Mutating a nanobody against DEBR0S3_03488g1_1

The surface this nanobody covers on DEBR0S3_03488g1_1, a Brettanomyces protein, is mostly helical, with a short stretch of loop, and mixes hydrophobic side chains with acidic and basic ones. All structures and binding outcomes here come from modelling, not from measurement.

Target: MLFLAPIHVIIYGFDLGSSSFHSFVASIAALKTLKRRDFGNFQHKVFPYQFLTQTIAPGLLALTAPYTLTPVGVSLLATSSIGGLLNLLWARPKCDEIKRKRNFIIDNVYGGDDDKGMESDDCKPLNKEFMKYHRWSLFFNMASIVSITAYSWVLSNGFLSLRK

Starting nanobody: EVQLAESGGGLVEPGGSLRLSCAASGRIFFINKMGWGRQAPGKQRELVATISHIGDINYVDSVKGRFTISRDNAKNTVYLQMNSLKPEDTAVYYCNAEYANFFYPFEYSWGQGTQVTVSS

Numbering is sequential along each chain, not by an antibody scheme. Mutations are always in the nanobody, and target residues are marked as such. Each variant is built on and compared with the current lead, initially the starting nanobody.

1. K33 in CDR1 forms a salt bridge with target D115. What does K33R do? Prediction: affinity is essentially unchanged, and the starting design remains the lead. Arginine keeps the bridge and leans against D115, while nanobody N96 gains a hydrogen bond to target E119. Either positive side chain seems to serve this acidic partner.

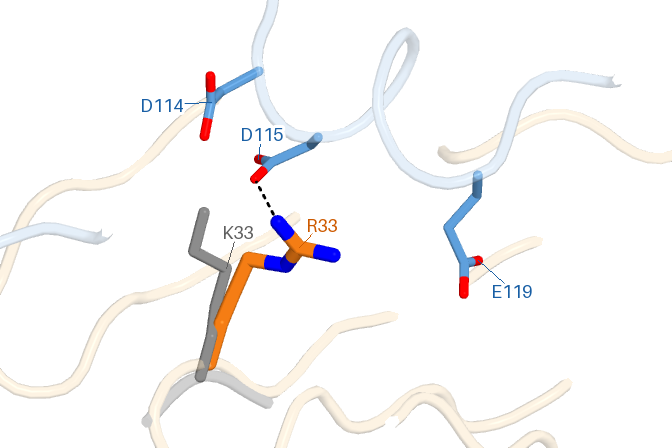
K33R near target D114, D115 and E119, with the old side chain gray, the new one orange and target residues blue. These views use one predicted model apiece and draw its polar contacts as dashes; the text goes by what most predictions agree on, which may be fewer bonds.

2. In CDR3, Y104 rests on target M131 and hydrogen-bonds to target R135, while E107 grazes M131. How does Y104T+E107Q fare? Prediction: the modelled interaction gets stronger, making this the current lead. T104 keeps only the M131 contact, and Q107 stays marginal. Nanobody N32 now bonds to the backbone of target L31, and nanobody A100 meets that leucine. A smaller side chain or the lost charge may help the loops settle; the two effects cannot be separated.

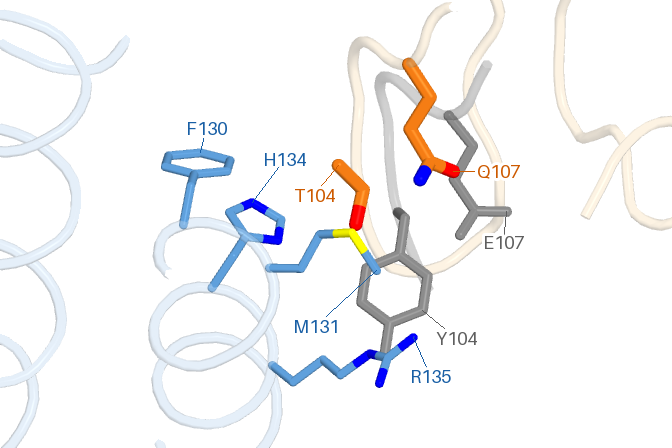
Y104T+E107Q with target F130, M131, H134 and R135.

3. F30 in CDR1 lies against target K32. What follows from F30N? Prediction: affinity is lower, so the lead stands. Asparagine touches target L31 instead, and nanobody N32 loses its hydrogen bond, despite gains elsewhere. A small polar group probably covers the lysine's hydrocarbon stem less well than a ring does.

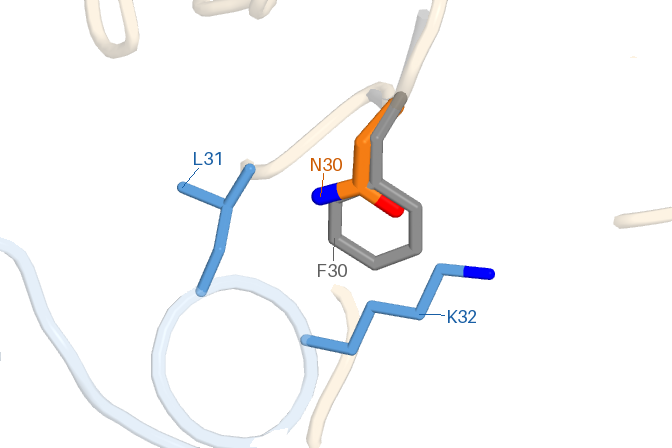
F30N beside target L31 and K32.

4. In CDR3, T104 touches target M131, P105 sits against target F39 and H134, and Q107 brushes M131. What about T104Y+P105G+Q107L? Prediction: the modelled interaction gets much weaker, and the variant is dropped. No reliable bound arrangement emerges. Trading rigid proline for flexible glycine may loosen the loop, though any of the three mutations could contribute.

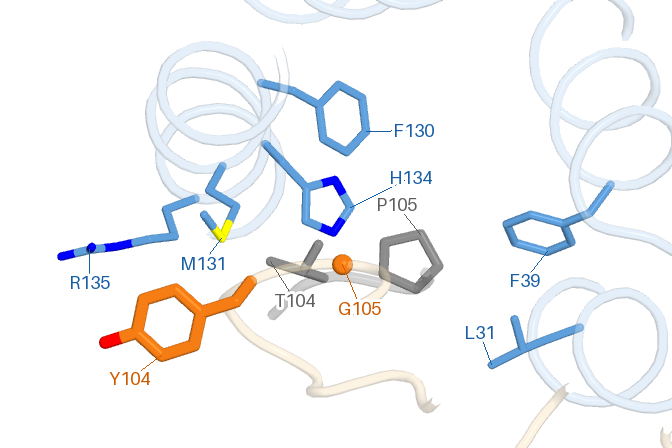
T104Y and P105G with target L31, F39, M131 and H134.

5. With T104 on target M131 and Q107 at its edge, what does T104R+Q107M do? Prediction: the pair diminishes binding and is set aside. R104 hydrogen-bonds to target N127 but approaches the similarly charged target R102, and M107 makes no lasting contact. Nanobody N32 loses its bond, and nanobody F103 leaves target L138. Repulsion between the arginines is a plausible cause.

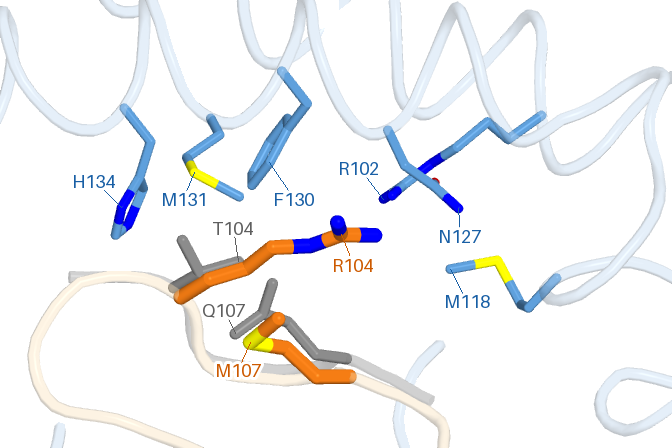
T104R+Q107M with target R102, N127 and M131.

6. N32 in CDR1 hydrogen-bonds to the backbone of target L31. How does N32H compare? Prediction: affinity is higher, and this becomes the current lead. Histidine keeps the bond and also presses against the leucine, which likely explains the gain. Nanobody F106 adds contact with target K35, and nanobody Y108 with target D114. The improvement comes even though nanobody D56 loses its salt bridge to K35 and nanobody E98 nears the negative D114.

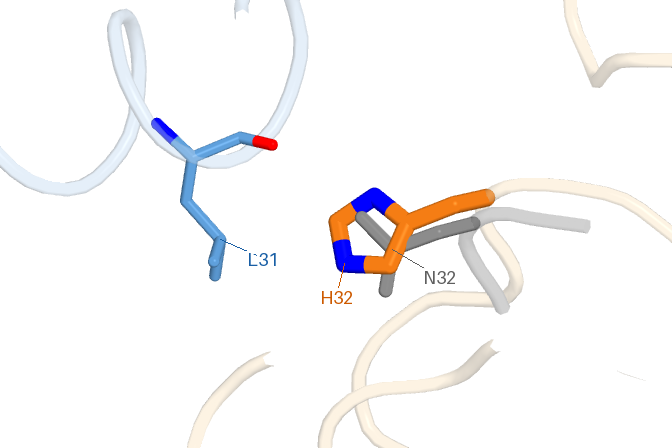
N32H next to target L31.

7. H53 in CDR2 bonds to the backbone of target K32. F103 in CDR3 touches target L138 and bonds through its own backbone to target H134. What comes of H53K+F103N? Prediction: binding stays about level, and the lead is retained. K53 has no stable partner, while N103 touches target M131 and keeps the H134 bond, which needs no particular side chain. Neither original side chain appears essential.

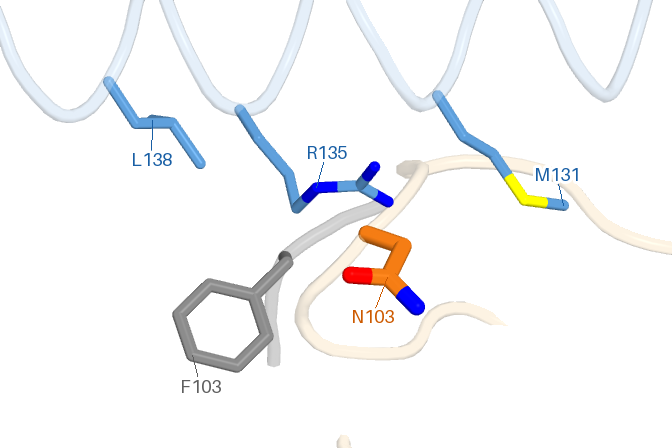
F103N with target M131, R135 and L138.

8. In CDR3, T104 touches target M131, Y108 bonds to target D114 and lies along target M118 and E119, and S109 skims E119. What is the effect of T104K+Y108L+S109D? Prediction: affinity is far lower, so none is kept. K104 still meets M131, L108 retains only E119, and D109 makes no persistent contact. Nanobody H32 loses its bond, nanobody P105 leaves target F39, and nanobody E98 approaches target D115. Aspartate near an acidic patch, or lysine near a basic one, may unsettle the fit.

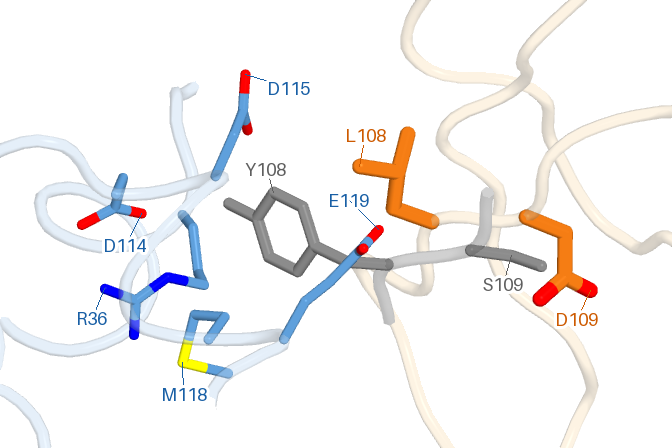
Y108L and S109D with target D114, D115, M118 and E119.

9. N96 in CDR3 grazes target D115, T104 touches target M131, and Y108 spans target D114, M118 and E119. How does N96L+T104E+Y108P do? Prediction: the modelled interaction holds roughly steady, and the lead stays. L96 and P108 lack lasting contacts, but E104 keeps M131 and bonds to target H134, and framework W110 bonds to E119. These gains may offset the losses, so tyrosine at 108 is not indispensable in this combination.

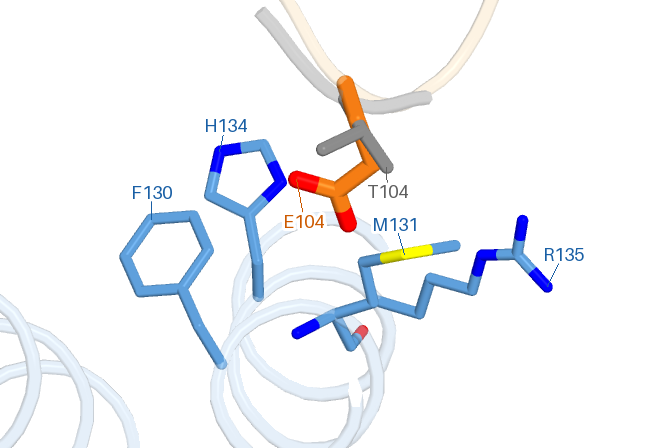
T104E among target F130, M131, H134 and R135.

10. F30 still rests on target K32. What does F30G do? Prediction: it sharply diminishes binding and is discarded. Glycine offers no contact, and nanobody F106 and Y108 lose target K35 and D114, respectively. The nanobody's D56 regains its bridge to K35 without rescuing the result. As with F30N, the missing ring is the likely cost, perhaps compounded here by a floppier CDR1.

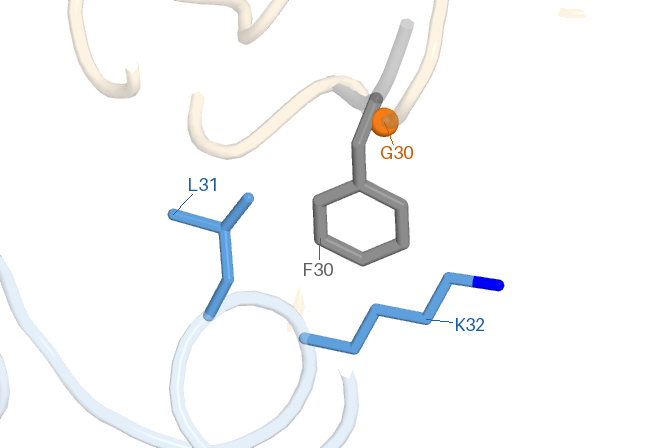
F30G near target L31 and K32.

11. In CDR1, F29 touches target I28, L31 and K32, and F30 also meets K32. F106 in CDR3 nestles among target L31, K35, R36 and F39. What about F29W+F30E+F106R? Prediction: affinity is much lower, leaving the lead in place. The model finds no trustworthy placement. Losing F30 fits the earlier results, and arginine at 106 would face positive target residues, but no single mutation can be blamed.

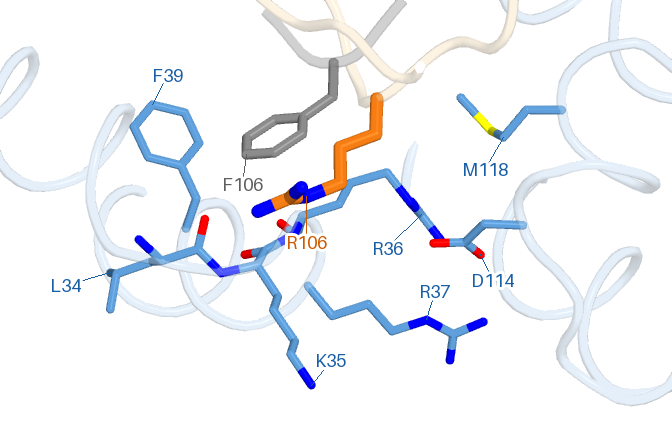
F106R, overlaid on the lead's pose, with target K35, R36 and F39.

12. I31 in CDR1 has no regular target partner, while in CDR3, Q107 brushes target M131 and S109 brushes target E119. What does I31V+Q107M+S109R bring? Prediction: the combination boosts binding and becomes the current lead. V31 and M107 engage no more than their predecessors, but the backbone of R109 now hydrogen-bonds to E119. Its positive charge may also suit this acidic patch, though no salt bridge appears and its contribution is not isolated.

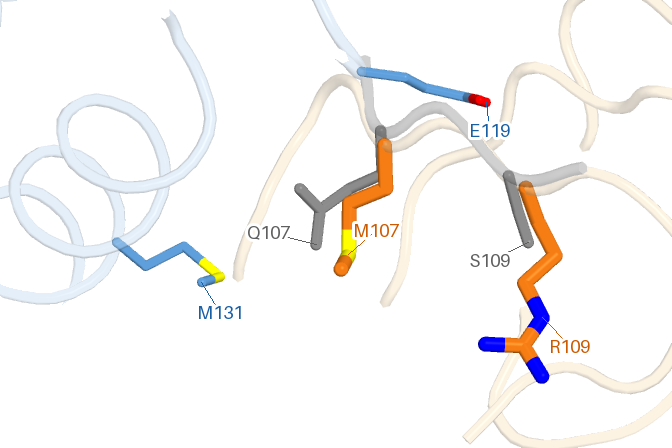
S109R and Q107M with target E119 and M131.

13. P105 in CDR3 sits against target F39. How does P105Y fare? Prediction: the modelled interaction gets far weaker, and proline stays. Tyrosine reaches target L31, F39, F130 and H134, while nanobody A100 loses L31. Broader contact is not necessarily better: proline probably holds the loop in a shape that other residues do not.

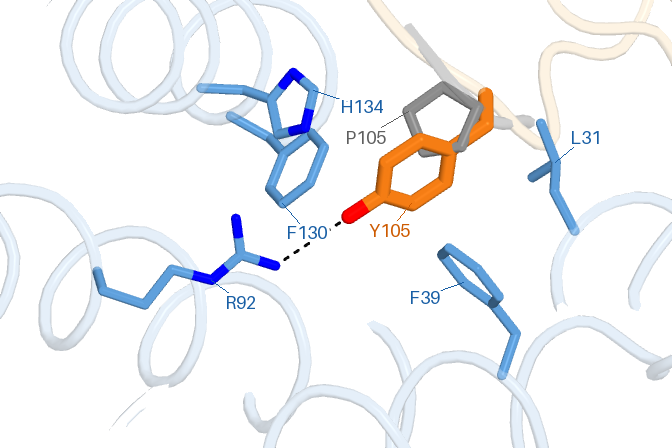
P105Y among target L31, F39, F130 and H134.

14. H32 in CDR1 both bonds to and touches target L31, and T104 in CDR3 meets target M131. What results from H32P+T104F? Prediction: the pair greatly diminishes binding and is not adopted. The nanobody shifts position. P32 loses L31, F104 touches M131 and target R135, and nanobody P105 moves from target F39 to H134. Proline cannot donate a hydrogen bond, a likely cost, although bulk at 104 may also matter.

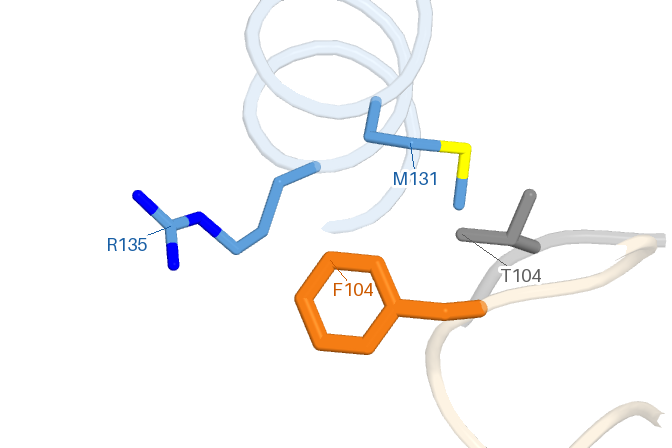
T104F beside target M131 and R135.

15. F30 covers target K32, F106 lies among target L31, K35, R36 and F39, and Y108 rests on target M118 and E119. What does F30V+F106N+Y108W do? Prediction: affinity is far lower, and the lead is unchanged. No dependable complex forms in the model. Removing both phenylalanine rings plausibly strips away too much nonpolar contact, and the tryptophan's own effect is unknown.

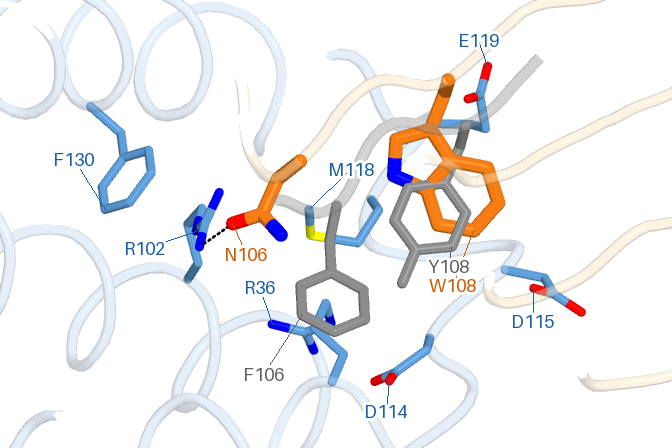
Y108W and F106N with target R36, D114, M118 and E119.

16. P105 touches target F39, and its neighbor F106 touches target L31, K35, R36 and F39. How does P105L+F106Y compare? Prediction: the modelled interaction gets much weaker, so neither is kept. Y106 preserves the ring's contacts and adds a bond to the backbone of target L34. L105 spreads onto target L31 and H134, and nanobody A100 again loses L31. The resemblance to P105Y points toward the lost proline, without clearing F106Y.

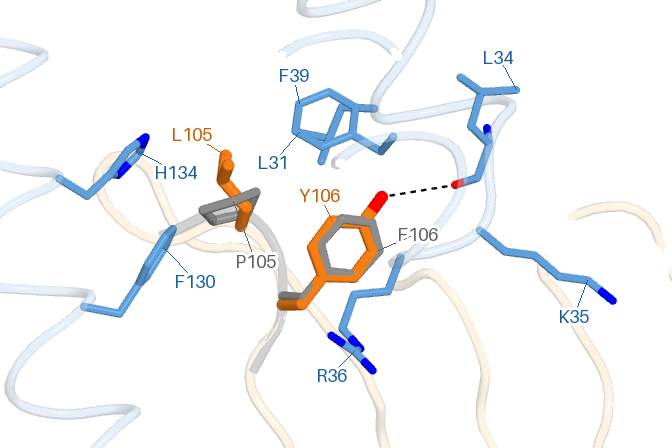
F106Y+P105L with target L31, L34, K35, R36, F39 and H134.

The best design overall is variant 12, carrying I31V+N32H+Y104T+E107M+S109R relative to the start. Its predicted affinity is far higher than the starting nanobody's, and its modelled interface is moderately confident.

Final nanobody: EVQLAESGGGLVEPGGSLRLSCAASGRIFFVHKMGWGRQAPGKQRELVATISHIGDINYVDSVKGRFTISRDNAKNTVYLQMNSLKPEDTAVYYCNAEYANFFTPFMYRWGQGTQVTVSS

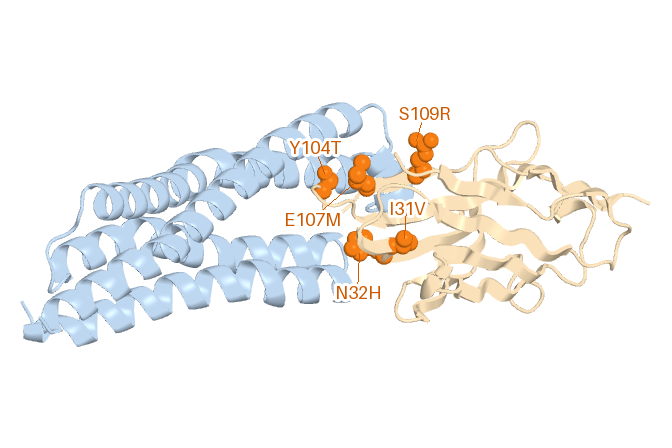
The final complex, with the target pale blue, the nanobody pale orange and side chains that differ from the start as orange spheres.

The predictions favor a close, largely nonpolar fit around target L31, K32 and F39. Nanobody F30, H32 and P105 have the clearest support from single mutations: an aromatic ring on target K32, a ring that both touches and hydrogen-bonds to target L31, and a rigid proline against target F39. Nanobody F29 and F106 complete this patch, though neither is tested alone.

At the acidic patch of target D115 and E119, the predictions favor lysine or arginine at nanobody position 33 and accommodate arginine at 109, with Y108 and W110 lying alongside. Near target M131, they favor compact threonine at 104, with glutamate tolerated in one combination. Positions 53 and 103 look more forgiving.

The changes to avoid are shrinking F30 and replacing P105. Proline at 32, positive or aromatic side chains at 104, polar ones at 106 and aspartate at 109 also warrant caution, though that evidence comes from combined mutations.